# Fitting a helical minibinder to a T9SS target domain

The surface covered by this 92-residue minibinder consists of several strands and an adjoining loop, with a mix of nonpolar and charged side chains. It belongs to a bacterial T9SS C-terminal target domain-containing protein. Every structure and binding verdict here comes from computation, not experiment.

Target sequence: MKYGDEATGINPVVAAPVSAIHISVSGKMITAEGCKQLALYSLDGKKLAASQNATIMAPTTGVFIIVADGKKIKMVIR

Starting binder: SNAGMSAAERAMAVDIFRFILLNMIEDFGAGEIDEAAKMARNILRLFKRNRRETLPIVKKEAGKLRRIRDRTKDKSIKRFASYLLAAVEANQ

Predicted complex (target, then binder):
């Protein structure tokens, strides 16, 4: 590989899969590279969007919960 | 509404409640009072809709919530913490 893409901080020890998910935001577009399932929730628990592709759109500005392969991330969309 | 909630939907709602409660506690401890207040105002509905499942989570964090209730000058945060703590005490 060009630069040792198994960076020293990534250790796929044992049989457990290691998921490296990179979240980025552009406007209302949320991109989660490396995730298989992505969902967006309101703070009151309503599912607002879901994708098996790496991209979803927030419906408004505000504070949301992103669930990316089970990992929860607070996200502020301005 | 609550009437149509599946077991999977309820489990997710409970997980979201846990995440938001812990984030609110962390934001308060970091001095992010406006953010903590926003979290507090938004999650009470989740608690009320899923009281049985969320009450153990509140009980686990009761010590931190008592400190927040006693220290905060923010009325929304105080009301929220007091509401959750009263629910814990009523179910002991």
């Amino acid at each position: 590989m060009k630069y040792g893409d198994e960076a020293t901080g990534i250790n796929p020890v044992v049989a457990a899969p290691v998921s490296a998910i990179h979240i980025s935001v552009s406007g209302k577009m949320i991109t989660a590279e490396g995730c298989k399932q992505l969902a967006l929730y309101s703070l009151d628990g309503k599912k607002l969007a879901a994708s098996q592709n790496a991209t979803i759109m927030a419906p408004t500005t505000g504070v949301f919960i992103i669930v990316a392969d089970g990992k929860k991330i607070k996200m502020v969309i301005r | 509404s609550n009437a149509g909630m599946s077991a999977a939907e309820r489990a997710m709602a409970v997980d979201i409640f846990r995440f938001i409660l812990l984030n609110m506690i962390e934001d308060f401890g970091a001095g992010e009072i406006d953010e903590a207040a926003k979290m507090a105002r938004n999650i009470l509905r989740l608690f009320k809709r899923n009281r049985r499942e969320t009450l153990p989570i509140v009980k686990k964090e009761a010590g931190k919530l008592r400190r927040i209730r006693d220290r905060t000058k923010d009325k929304s945060i105080k009301r929220f913490a007091s509401y959750l703590l009263a629910a814990v005490e009523a179910n002991q």

Each variant is made from, and compared with, the incumbent: the best design so far.

## 1. Phe19→Lys/Asp27→Lys

Problem: What does Phe19→Lys/Asp27→Lys do in the binder's first helix?

Solution: Predicted affinity decreases sharply, and no reliable pose emerges. Phe19 lay against target Ile65, Lys72, Ile73 and Lys74, while Asp27 formed a salt bridge with Lys74. The new lysines probably sacrifice packing and bring like charges together.

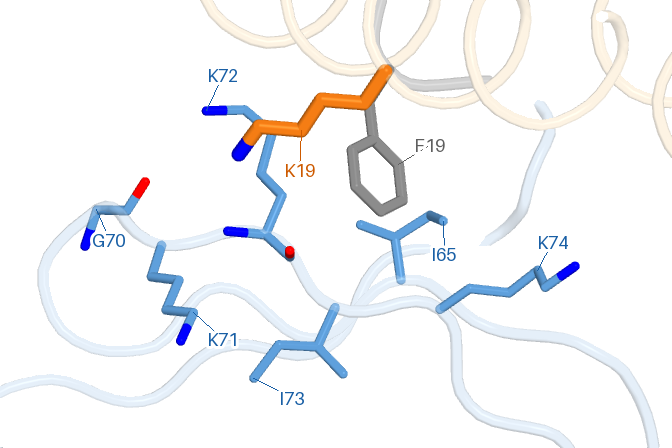
Phe19→Lys on the earlier pose near target Ile65, Lys72 and Lys74, with the old side chain gray, the new orange and target residues blue. Only one of the repeated predictions is pictured each time, with dashes for its possible hydrogen bonds; the text follows the consensus of the predictions, so the two can differ.

## 2. Asp27→Ala

Problem: How does Asp27→Ala fare alone?

Solution: It is predicted to impair binding, leaving the binder's placement uncertain. Alanine cannot pair with target Lys74, which suggests that the salt bridge helps anchor helix 1.

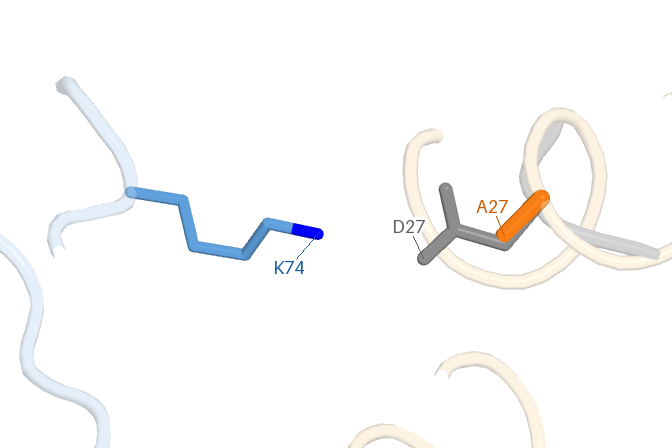
Asp27→Ala on the earlier pose, beside target Lys74.

## 3. Ile20→Val/Arg49→Lys

Problem: What follows from Ile20→Val/Arg49→Lys, in helices 1 and 2?

Solution: Predicted affinity is essentially unchanged, so the incumbent stays. Valine keeps target Ile65 but loses Leu43, and lysine drops arginine's faint contact with target Asp44. Binder Leu46 meanwhile reaches target Gly45, so small gains and losses may cancel.

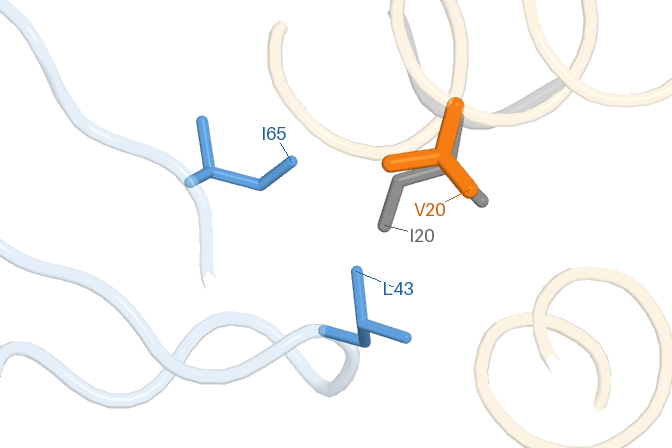
Ile20→Val with target Leu43 and Ile65, the old binder overlaid on the new pose.

## 4. Phe19→Lys/Ile43→Val

Problem: What about Phe19→Lys/Ile43→Val, also spanning helices 1 and 2?

Solution: The predicted effect is strongly negative, with no dependable pose. Binder Ile43 only grazed target Leu43, so losing the well-packed Phe19 ring is the likelier cause, although the changes are not separated.

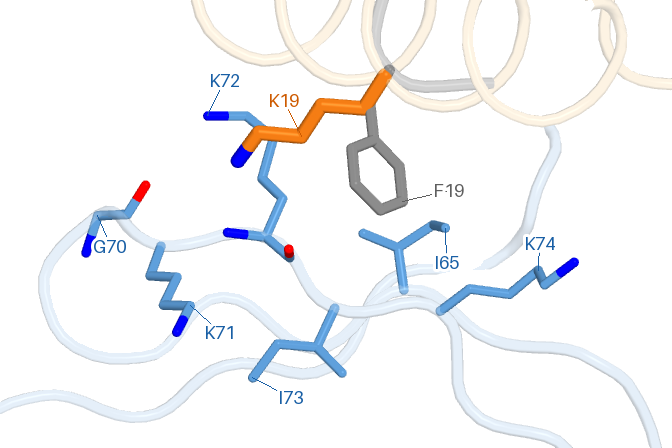
Phe19→Lys on the earlier pose, with target Ile65 and Gly70 through Lys74.

## 5. Asp27→Ala/Arg71→Asp

Problem: How does Asp27→Ala/Arg71→Asp, which also alters helix 3, compare?

Solution: Predicted affinity decreases, and the pose is unresolved. Binder Arg71 had no persistent target contact. Losing the bridge from Asp27 to target Lys74 could suffice as an explanation, as in variant 2.

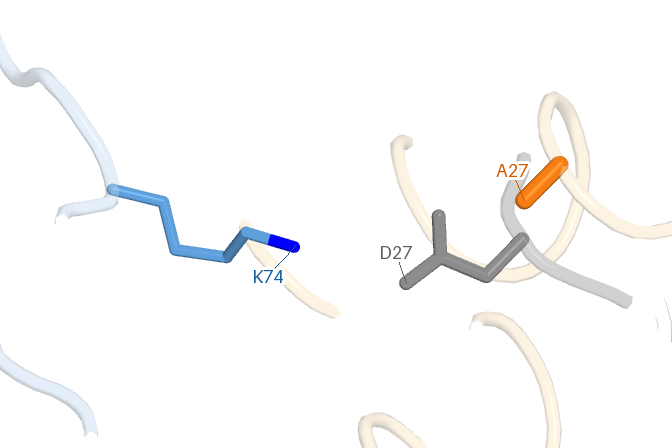
Asp27→Ala next to target Lys74.

## 6. Phe19→Tyr/Leu46→Lys

Problem: What happens with Phe19→Tyr/Leu46→Lys, in helices 1 and 2?

Solution: The pair is predicted to impair binding and cannot be placed reliably. Tyrosine adds a hydroxyl to the ring beside target Ile65, and lysine replaces a leucine that rested on target Asp44. Burying either polar group could be costly.

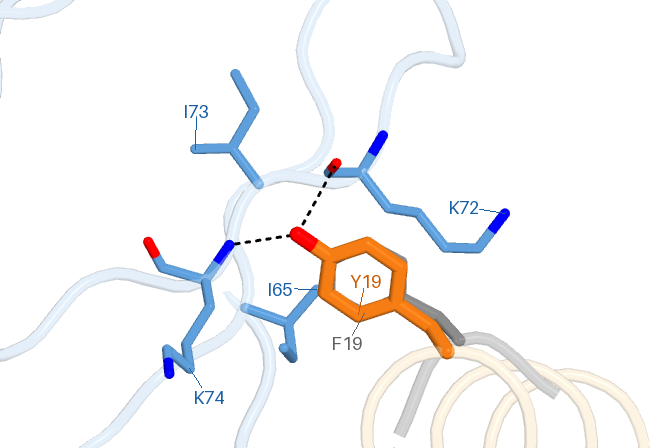
Phe19→Tyr among target Ile65, Lys72, Ile73 and Lys74.

## 7. Asp15→Ser/Glu35→Leu

Problem: What comes of removing an acid from each of the first two helices with Asp15→Ser/Glu35→Leu?

Solution: Predicted affinity increases, and both changes carry forward. Ser15 replaces a salt bridge to target Lys72 with a hydrogen bond. Where Glu35 had no lasting partner, Leu35 meets target Val63 and Val76, plausibly extending the hydrophobic interface.

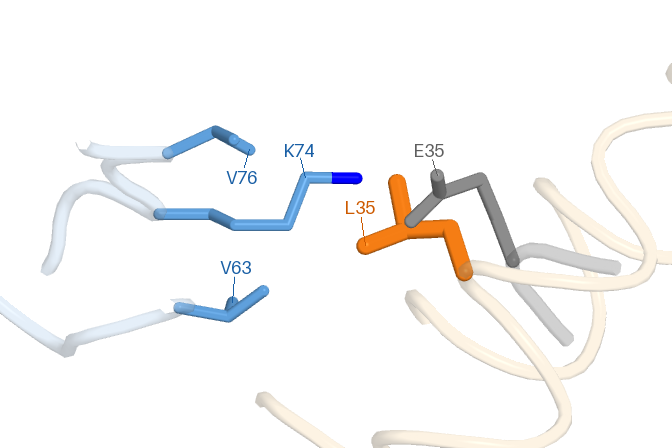
Glu35→Leu with target Val63, Lys74 and Val76.

## 8. Met12→Gln/Phe19→Ile

Problem: How does helix 1 respond to Met12→Gln/Phe19→Ile?

Solution: Predicted affinity decreases greatly, and no trustworthy pose remains. Met12 sat against target Tyr41 and Val67, which may suit polar glutamine poorly. Branched isoleucine also lacks the broad face of Phe19. Either change could be responsible.

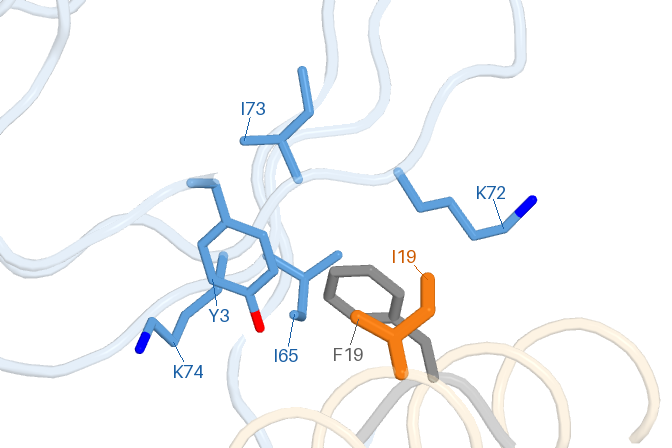
Phe19→Ile near target Tyr3, Ile65 and Lys72 through Lys74.

## 9. Met39→Arg

Problem: What is the effect of Met39→Arg in helix 2?

Solution: This change is predicted to impair binding severely, leaving the pose in doubt. Methionine lay against target Lys74, whose hydrocarbon stem can accept nonpolar packing. Arginine probably brings a repelling charge to that lysine.

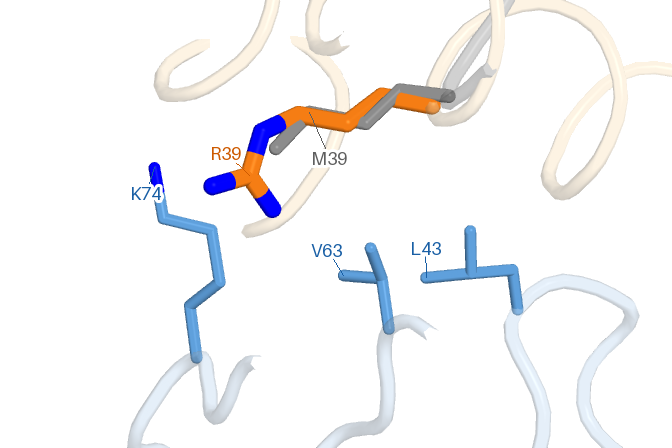
Met39→Arg on the earlier pose, with target Leu43, Val63 and Lys74.

## 10. Ser15→Asp/Lys38→Ile

Problem: Where does Ser15→Asp/Lys38→Ile, a reversion plus a helix 2 change, lead?

Solution: The predicted effect is neutral, and neither change is kept. Asp15 regains its salt bridge with target Lys72, while Ile38 touches target Val63 as lysine did. This hints that Leu35 mattered more than Ser15 in variant 7.

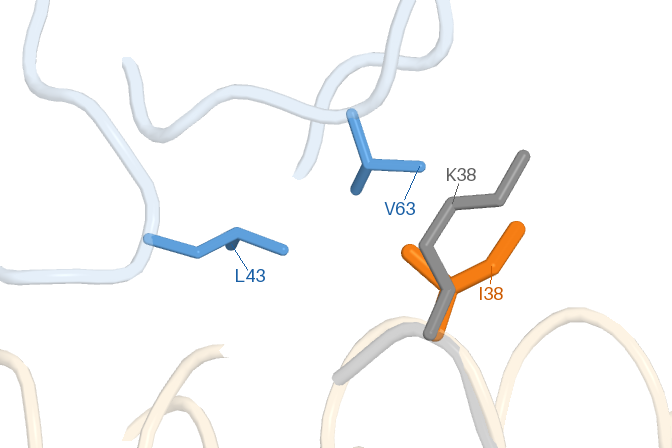
Lys38→Ile beside target Leu43 and Val63.

## 11. Phe19→Glu/Leu46→Ala

Problem: How does Phe19→Glu/Leu46→Ala perform?

Solution: Predicted affinity decreases. Glu19 retains only target Lys72 among the ring's partners, and Ala46 loses target Asp44 and Gly45. New contacts elsewhere, including a salt bridge from binder Arg49 to target Asp44, apparently cannot repay the lost packing.

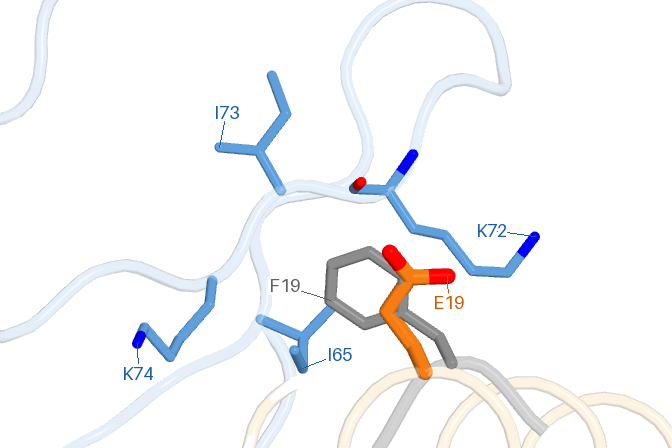
Phe19→Glu with target Ile65 and Lys72 through Lys74.

## 12. Ile20→Val

Problem: What does Ile20→Val do by itself?

Solution: It is predicted to improve binding and joins the incumbent. Valine keeps target Leu43 and Ile65, while binder Ile16 gains target Gly45 and Ile65. The smaller side chain may let helix 1 settle closer. Variant 3 also carried Arg49→Lys and lacked Ser15 and Leu35, so the benefit seems to depend on context.

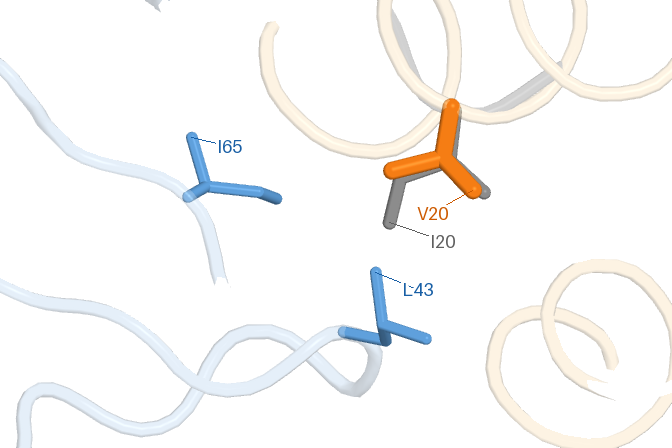
Ile20→Val near target Leu43 and Ile65, the old binder overlaid on the new pose.

## 13. Leu35→His

Problem: What follows from Leu35→His in helix 2?

Solution: The predicted effect is strongly negative. Leucine leaned on target Val63, whereas histidine finds no stable contact. A polar ring is probably a poor match for that nonpolar side chain.

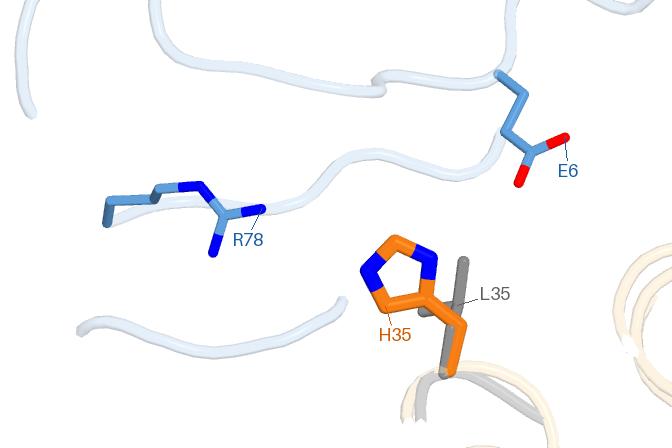
Leu35→His with target Glu6 and Arg78, the old binder overlaid on the new pose.

## 14. Phe19→Leu

Problem: How does Phe19→Leu, exchanging one nonpolar residue for another, fare?

Solution: Predicted affinity decreases steeply. Leucine still meets target Ile65, Lys72 and Ile73 but loses Tyr3 and Lys74, and binder Ser15 loses its hydrogen bond to Lys72. Hydrophobicity alone seems insufficient without the ring's reach and shape.

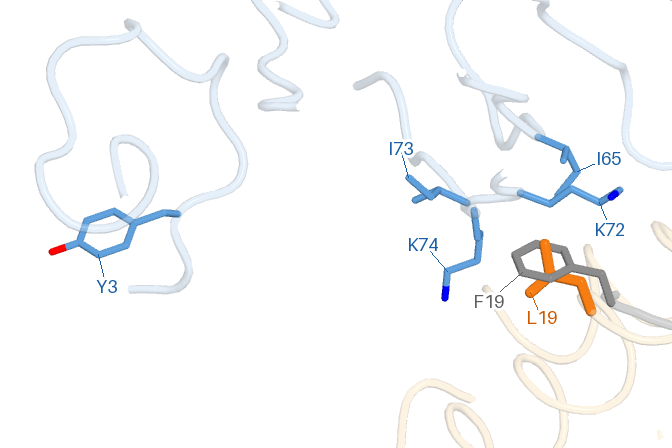
Phe19→Leu among target Tyr3, Ile65 and Lys72 through Lys74.

## 15. Asn42→Gly/Leu46→Asn

Problem: What happens when helix 2 receives Asn42→Gly/Leu46→Asn?

Solution: The predicted effect is positive, and both changes are kept. Asn42 rested on target Leu43; Gly42 instead forms a backbone-to-backbone hydrogen bond with target Asp44. Asn46 keeps leucine's Asp44 contact, loses Gly45 and hydrogen-bonds to the Leu43 backbone. Together they may fit the loop more closely, although binder Leu35 leaves target Val63.

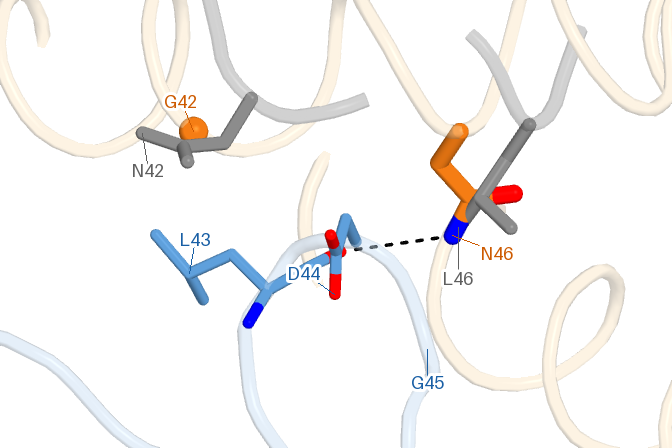
Asn42→Gly/Leu46→Asn beside target Leu43, Asp44 and Gly45.

## 16. Lys38→Leu/Met39→Leu

Problem: What does Lys38→Leu/Met39→Leu do in helix 2?

Solution: Predicted affinity holds about level, and the incumbent stays. Position 38 still only brushes target Leu43 and Val63. Leu39 preserves methionine's contact with target Lys74 and adds Leu43, suggesting that another nonpolar residue can serve here.

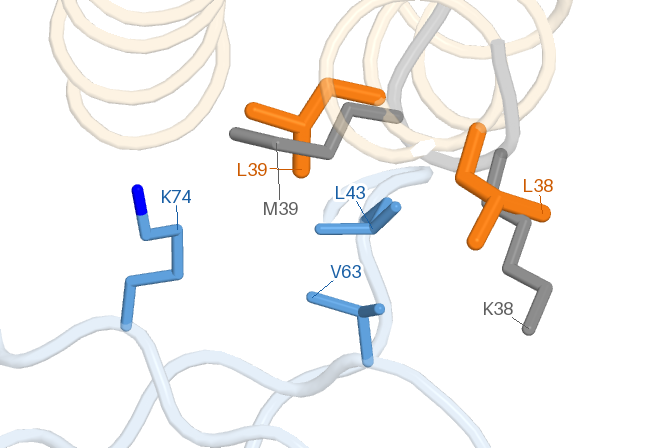
Lys38→Leu/Met39→Leu with target Leu43, Val63 and Lys74.

## What this target wants

The best design is variant 15, carrying Asp15→Ser/Ile20→Val/Glu35→Leu/Asn42→Gly/Leu46→Asn. It is predicted to bind far better than the start, with a confidently modelled interface.

Final binder: SNAGMSAAERAMAVSIFRFVLLNMIEDFGAGEIDLAAKMARGILRNFKRNRRETLPIVKKEAGKLRRIRDRTKDKSIKRFASYLLAAVEANQ

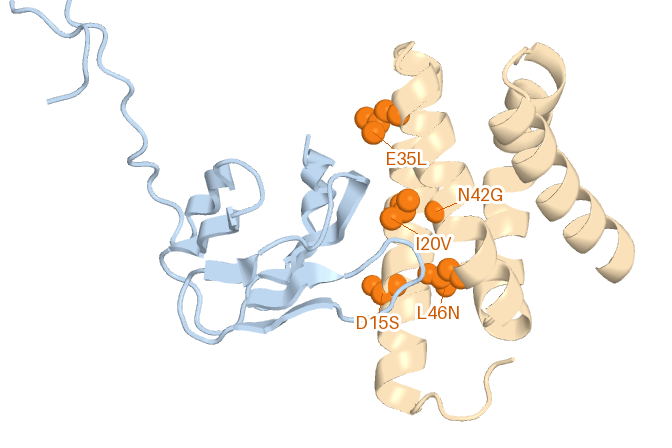
The final complex, with the target pale blue, the binder pale orange and side chains that differ from the start as orange spheres.

Along the target's strands, the predictions favor binder Phe19 against Ile65 and Lys72 through Lys74, with acidic Asp27 and a nonpolar residue at 39 also meeting Lys74. Binder Met12, Ile16 and a compact Val20 extend the nonpolar face. Leucine is favored at 35, although its contact with target Val63 is absent from the final model.

At the target's Leu43–Asp44 loop, the predictions favor binder Gly42 and Asn46 together, offering hydrogen bonds to the backbone, while Arg49 pairs with Asp44.

They argue against replacing the binder's Phe19, removing the acid at 27, putting histidine at 35 or pointing positive charge toward target Lys74.